Scientist: The target is a DUF218 domain-containing protein from Cyanophyceae.

Target sequence: MVSHVVVTEGLVFREDLAQHYFLSNYFEAVLKQVLKQVSETEKVYISPGNCFDCPESEEDYAAKYLINSRPELKVFVPKTIKDRPYLDTFDNARLLRKWLEQQEQWPLGEVILYCNKPHALRSQLMFKLCGYNVQQVMTSYPELANRTMPLRLVFYHYLPAHLLYELVALVYNVIRFYQSKNSLKN

Starting binder: MSFKEIVKKAIKRFEKLAEKLLKKIKSSGGFNIDAFDKFRILLHDAVEIIYEKAPEVTDEEIEKELRKVSERYFKEIFKLQFNALKKAFKKLK

This is the structural model for those sequences.
Amino acid sequence: MVSHVVVTEGLVFREDLAQHYFLSNYFEAVLKQVLKQVSETEKVYISPGNCFDCPESEEDYAAKYLINSRPELKVFVPKTIKDRPYLDTFDNARLLRKWLEQQEQWPLGEVILYCNKPHALRSQLMFKLCGYNVQQVMTSYPELANRTMPLRLVFYHYLPAHLLYELVALVYNVIRFYQSKNSLKN
Amino acid sequence: MSFKEIVKKAIKRFEKLAEKLLKKIKSSGGFNIDAFDKFRILLHDAVEIIYEKAPEVTDEEIEKELRKVSERYFKEIFKLQFNALKKAFKKLK
């Protein structure tokens, strides 16, 4: 039986909507994909995320969204100590695994990973590095008022300096994993 | 509200949220591989507000108005994250 794992993809504060906190359009798109793909007999694990100055965490808002839409879903919200003030995808994977080990549910077996299209490869690599058996990645991308994001505003991600940064960062996270693995032995 | 006014408000909101993001990155004291993705979410939010309130705006107009501010914050995040990554590698020795 496959497990579904959700990468937390952000919250935003909307002053123009009476100062409410919302799932980002990116995160909502991911959760809509989960609602389409998950059967009521399958388990959904939401990775620990940030609060972004919201009253609750990304994973709490995500769980509410899923359960409000499909109350029969088996949604798991990890309760773990967040050991960095600003978590990234490696932390999402690492902390979810830590919680699963504490629940005696690690390893999960086959995993379908849900994340945004722009960083799907990085998310997949980070979860695989943390030992998840990622068999499939379901990517999502938000629709902006029936328009796409202007490409020139995202150009920065394709600069050679940024691409080099991404490569060096990947090497660092491999090393960070092995340091974590040594501290987690037994 | 005029297009110029809508854009000005959206930029101001984006700057406020981007400054909060920078502060969180700085306070983390370390490297965060998702910092640019978080920045992109804020930029998309600003673009969405402009599209919603000024639906006849062209992509070229939005790009023209947002380019300078987005480049500024991208460079600040890049500088912070690259320096944090360099520090992280030095600690491995």

All structures and binding outcomes here are computed predictions, and none comes from an experiment.

What does the swap F31Y do? The binder's loop residue Phe31 rests against target Tyr165, Ala169 and Tyr172, and its backbone hydrogen-bonds to Arg84.

Colleague: The predicted effect is neutral, so the baseline, the best design so far, keeps Phe31. Tyrosine retains those contacts and adds a hydrogen bond to target Asn173, suggesting that the ring matters more than the hydroxyl.

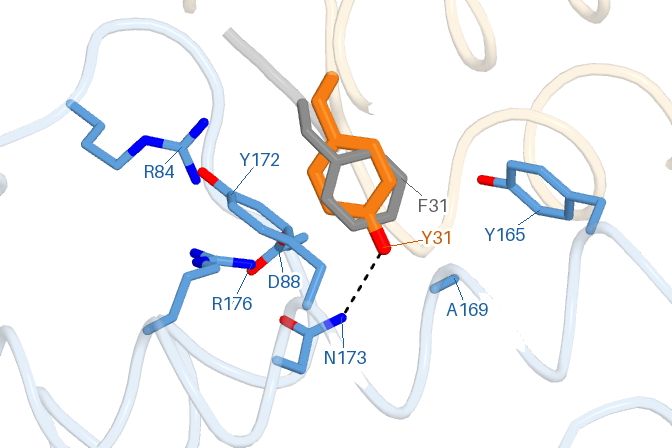
F31Y near target Tyr165, Tyr172 and Asn173, with the old side chain gray, the new one orange and target residues blue. In every panel, a dashed line is a polar contact in that particular model; only those that persist from model to model count as bonds in the text.

Scientist: And D37T, in helix 2? Asp37 touches target His119 and forms a salt bridge with Arg122.

Colleague: That has a negative predicted effect. Threonine still meets His119 and hydrogen-bonds to Arg122, but an uncharged hydroxyl probably cannot replace the charge pairing.

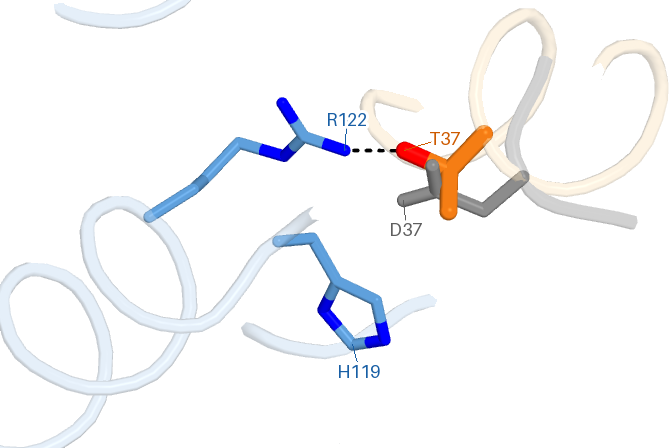
D37T beside target His119 and Arg122.

Scientist: What about I33P? In the loop, Ile33 lies against target Asp88, Arg122 and Ala169, with a backbone hydrogen bond to Asp88.

Colleague: The predicted effect is strongly positive, and this mutant becomes the baseline. Proline still touches Asp88 and Ala169, while its backbone bonds to Arg122 instead. The backbone of binder Asn32 also reaches target Tyr165. Proline's ring restricts the chain and may hold the loop in a shape that fits.

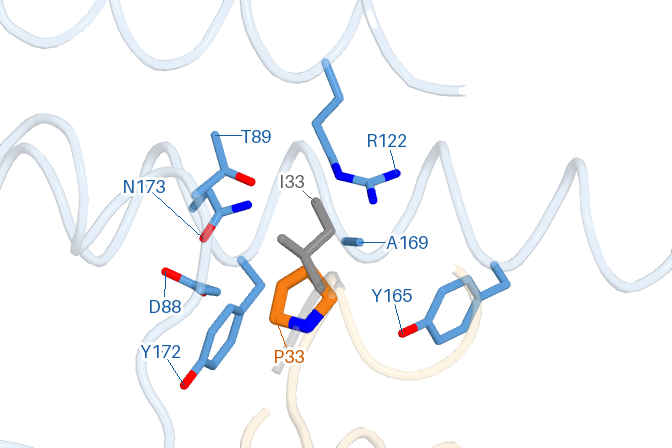
I33P among target Asp88, Arg122, Tyr165 and Ala169.

Scientist: In helix 1, Lys24 contacts target Asn50, Phe52 and Tyr86 and hydrogen-bonds to the Pro85 backbone. How does K24F fare?

Colleague: Essentially no change is predicted, so lysine stays. Phenylalanine keeps only Phe52 and Tyr86 as partners, and aromatic packing may offset the lost bond.

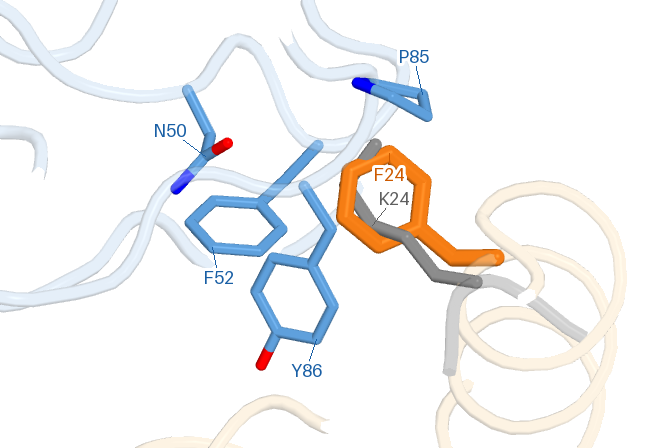
K24F with target Asn50, Phe52, Pro85 and Tyr86.

Scientist: And L17N? Leu17, also in helix 1, only grazes target Val12.

Colleague: Its predicted effect is positive, so Asn17 joins Pro33 in the baseline. Asparagine touches target Phe13 and hydrogen-bonds to its backbone, while binder Lys16 and Lys20 also settle against Phe13. A polar group seems to use this spot better than a loosely placed hydrocarbon.

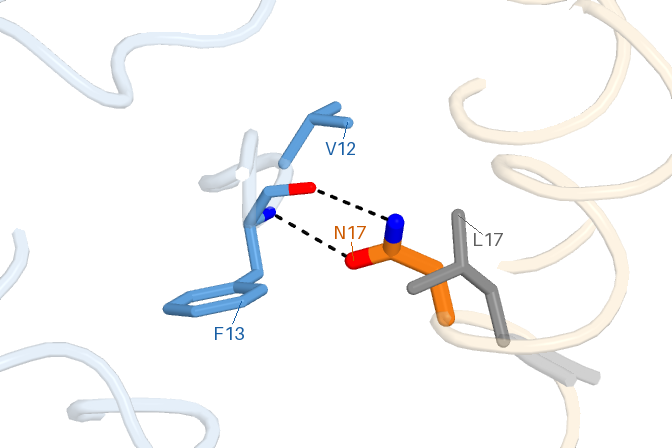
L17N beside target Val12 and Phe13.

Scientist: What if N17K replaces that asparagine, with its hold on target Phe13?

Colleague: The effect is predicted to be negative. Lysine keeps the backbone bond but leans on target Val12, and binder Lys16 and Lys20 lose Phe13. A longer, positive side chain may sit poorly among those lysines.

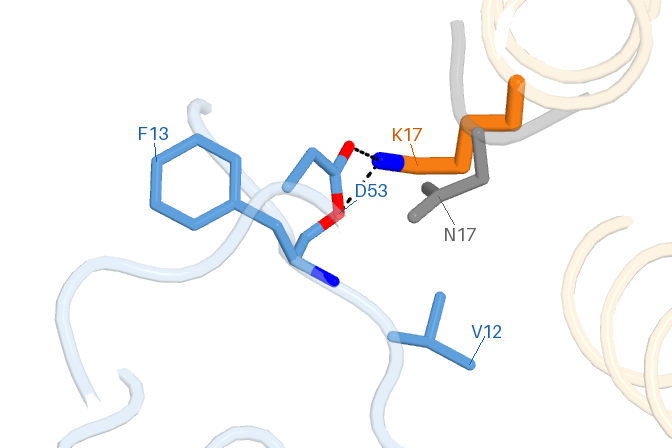
N17K near target Val12, Phe13 and Asp53.

Scientist: Binder Pro33 now touches target Asp88 and Ala169, with backbone bonds to Arg122 and Tyr165. What does P33L do?

Colleague: It comes out negative in the prediction. Leucine contacts target Asp88, Arg122 and Met126, and its backbone bonds to Asp88, as isoleucine's did. That suggests loop shape matters more here than hydrophobic bulk.

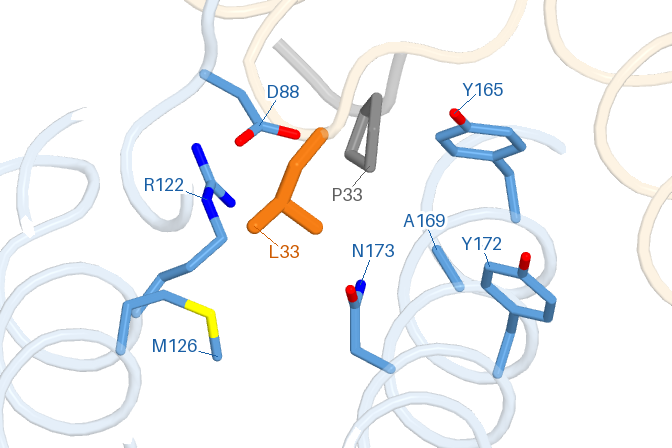
P33L among target Asp88, Arg122, Met126 and Tyr165.

Scientist: How about K38I? Lys38, in helix 2, lies against target Phe52 and hydrogen-bonds to the Leu11 backbone.

Colleague: The predicted effect is negative. Isoleucine touches target Phe52 and Tyr86, but its side chain cannot hydrogen-bond, which may be the cost.

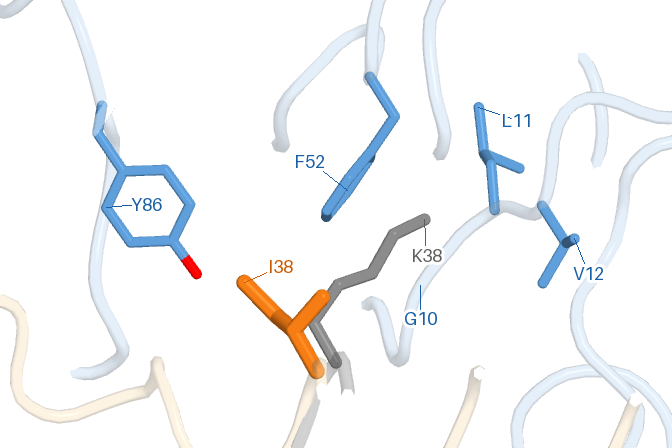
K38I with target Leu11, Phe52 and Tyr86.

Scientist: And I62T, in helix 3? Ile62 just brushes target Arg147, Pro150 and Leu153.

Colleague: A strongly negative effect is predicted. Threonine has no stable target contact, and binder Lys16, Lys20 and Leu21 lose contacts over in helix 1. The local contacts don't explain so large a loss, though isoleucine may support the binder's own fold.

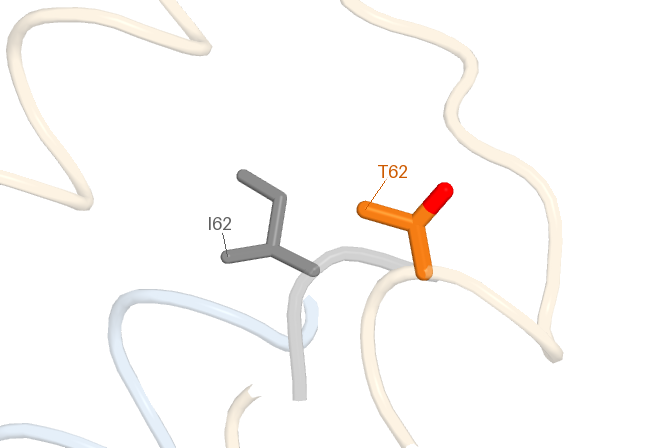
I62T, with the old binder overlaid on the new pose and no target residue near enough to draw.

Scientist: Binder Val57, in a loop, hydrogen-bonds through its backbone to target Arg147. What happens with V57G?

Colleague: Here the predicted effect is negative. Glycine makes no lasting contact with the target, perhaps because its flexibility lets the backbone drift.

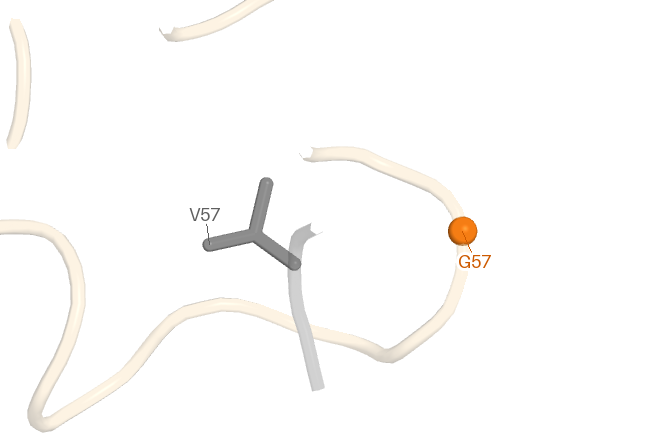
V57G, with the old binder superimposed on the new pose and no target residue within drawing range.

Scientist: What about S70L? Ser70, in helix 3, hardly reaches target Leu153.

Colleague: This mutant's predicted effect is negative. Leucine meets target Leu153 and Tyr156, but binder Leu66 loses Leu153. The added bulk may displace existing packing.

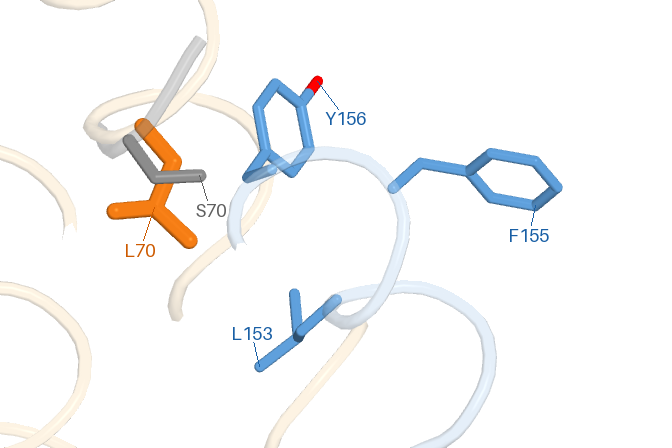
S70L near target Leu153, Phe155 and Tyr156.

Scientist: In helix 2, Ile41 sits against target Tyr26. What does I41N give?

Colleague: A negative predicted effect. Asparagine keeps Tyr26 and hydrogen-bonds to the target's Glu9 backbone, but binder Leu43 and His44 lose target Met149. The new bond apparently does not repay the disturbed hydrophobic packing.

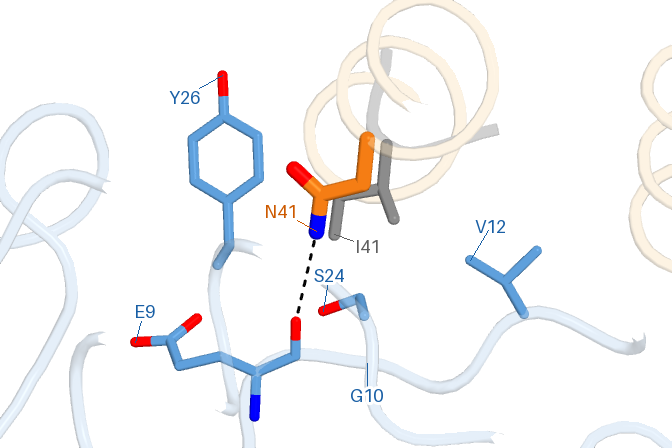
I41N beside target Glu9 and Tyr26.

Scientist: And K24E? Binder Lys24 currently touches target Tyr86 and bonds to the Pro85 backbone.

Colleague: The predicted effect is strongly negative. Glutamate contacts target Phe52 and Tyr86, while binder Leu21, Ile25 and Asn32 lose interactions with Tyr86. Phenylalanine gave up the Pro85 bond without penalty, so charge is the likelier cause, possibly through repulsion from target Asp53, Lys24's partner in the starting design.

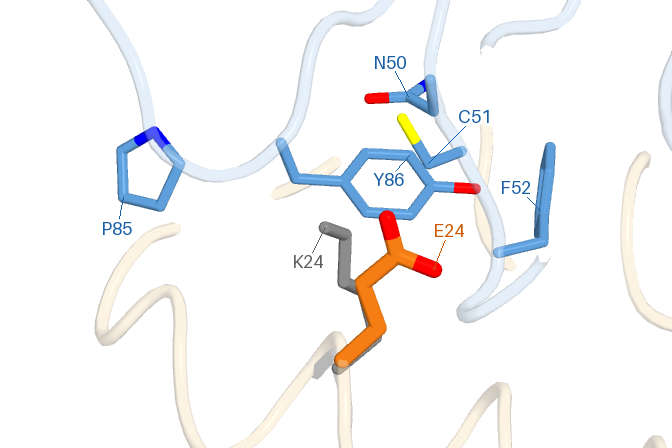
K24E with target Phe52, Pro85 and Tyr86.

Scientist: Gln81, in helix 3, makes only glancing contact with target Tyr165. How does Q81R do?

Colleague: The prediction shows a large negative effect. Arginine lies against Tyr165, but binder Leu21, Ile25 and Asn32 again lose interactions with target Tyr86. The long, charged side chain may shift the binder's seating.

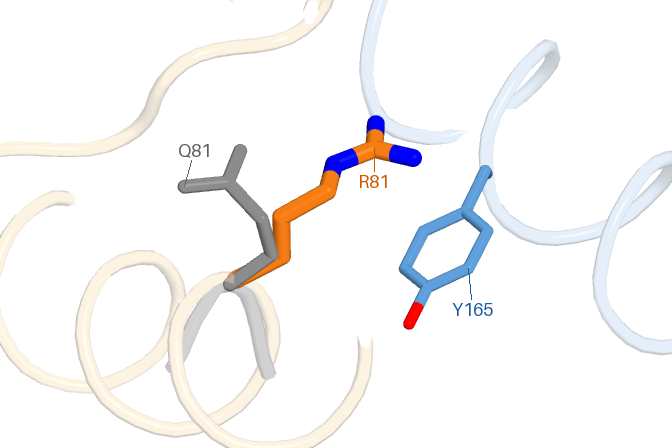
Q81R beside target Tyr165.

Scientist: What about K38D, at the binder lysine that meets target Phe52 and the Leu11 backbone?

Colleague: Its predicted effect is neutral, and Lys38 stays. Aspartate keeps Phe52 and hydrogen-bonds to target Tyr86 instead. Given the isoleucine result, this position seems to need a hydrogen-bonding side chain, with either charge tolerated.

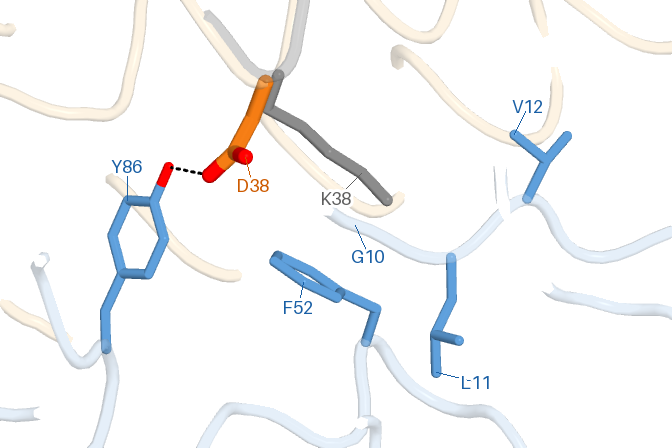
K38D near target Leu11, Phe52 and Tyr86.

Scientist: And D45R? Asp45, in helix 2, touches target Val12 and forms a salt bridge with Arg14.

Colleague: That swap has a strongly negative predicted effect. Arginine keeps Val12 and pairs with target Asp16, but puts positive charge beside Arg14. Repulsion probably unsettles the area, since binder Lys16, Asn17 and Lys20 all lose interactions with target Phe13.

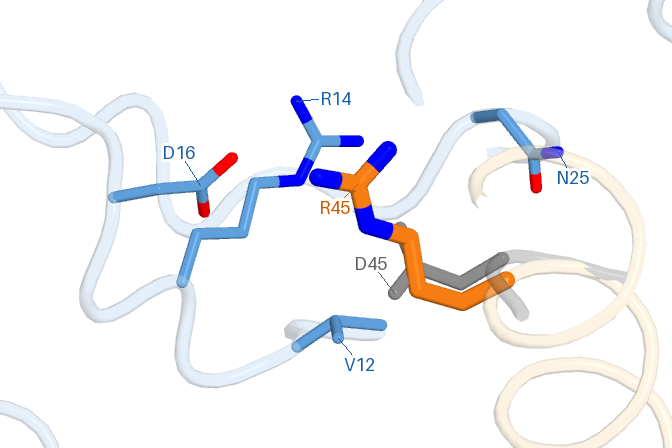
D45R among target Val12, Arg14 and Asp16.

Scientist: In the binder's loop, Asn32 contacts target Tyr86 and Asp88 and hydrogen-bonds to the Tyr86 backbone. What does N32A do?

Colleague: The predicted effect is negative. Alanine only rests against Tyr86, and losing the amide's hydrogen bond likely loosens the loop.

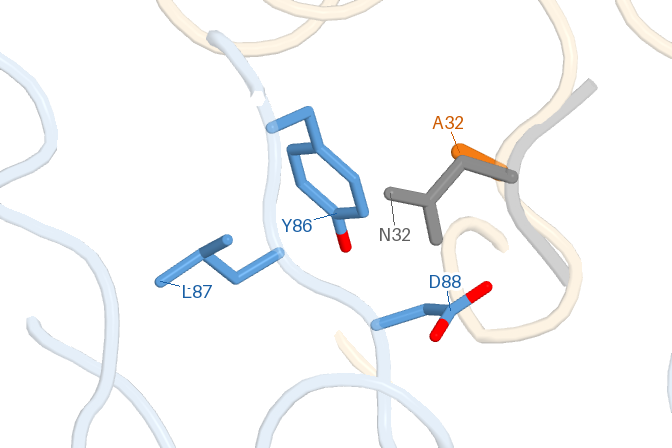
N32A with target Tyr86, Leu87 and Asp88.

Scientist: Which design is best overall?

Colleague: The one carrying I33P and L17N, whose combined predicted effect relative to the start is strongly positive.

Final binder: MSFKEIVKKAIKRFEKNAEKLLKKIKSSGGFNPDAFDKFRILLHDAVEIIYEKAPEVTDEEIEKELRKVSERYFKEIFKLQFNALKKAFKKLK

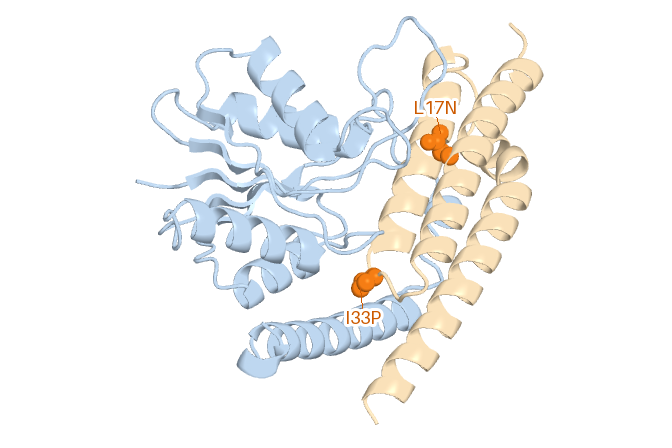
The final complex, with the target pale blue, the binder pale orange and the I33P and L17N side chains as orange spheres.

Scientist: So what does this target want from a binder?

Colleague: The predictions favor a constrained loop, with proline at binder position 33 and asparagine at 32, next to target Tyr86 and Asp88. Either phenylalanine or tyrosine serves at 31. They also favor asparagine at 17 for the target's Phe13 backbone, and aspartates at 37 and 45 facing target Arg122 and Arg14. Binder position 38 prefers a side chain that can hydrogen-bond, 41 prefers a hydrophobic one against target Tyr26, and 24 accepts lysine or phenylalanine against target Tyr86.

They disfavor negative charge at binder position 24, positive charge at 17, 45 or 81, glycine at 57 and leucine's bulk at 70. They also favor keeping binder Ile62, even though it scarcely meets the target.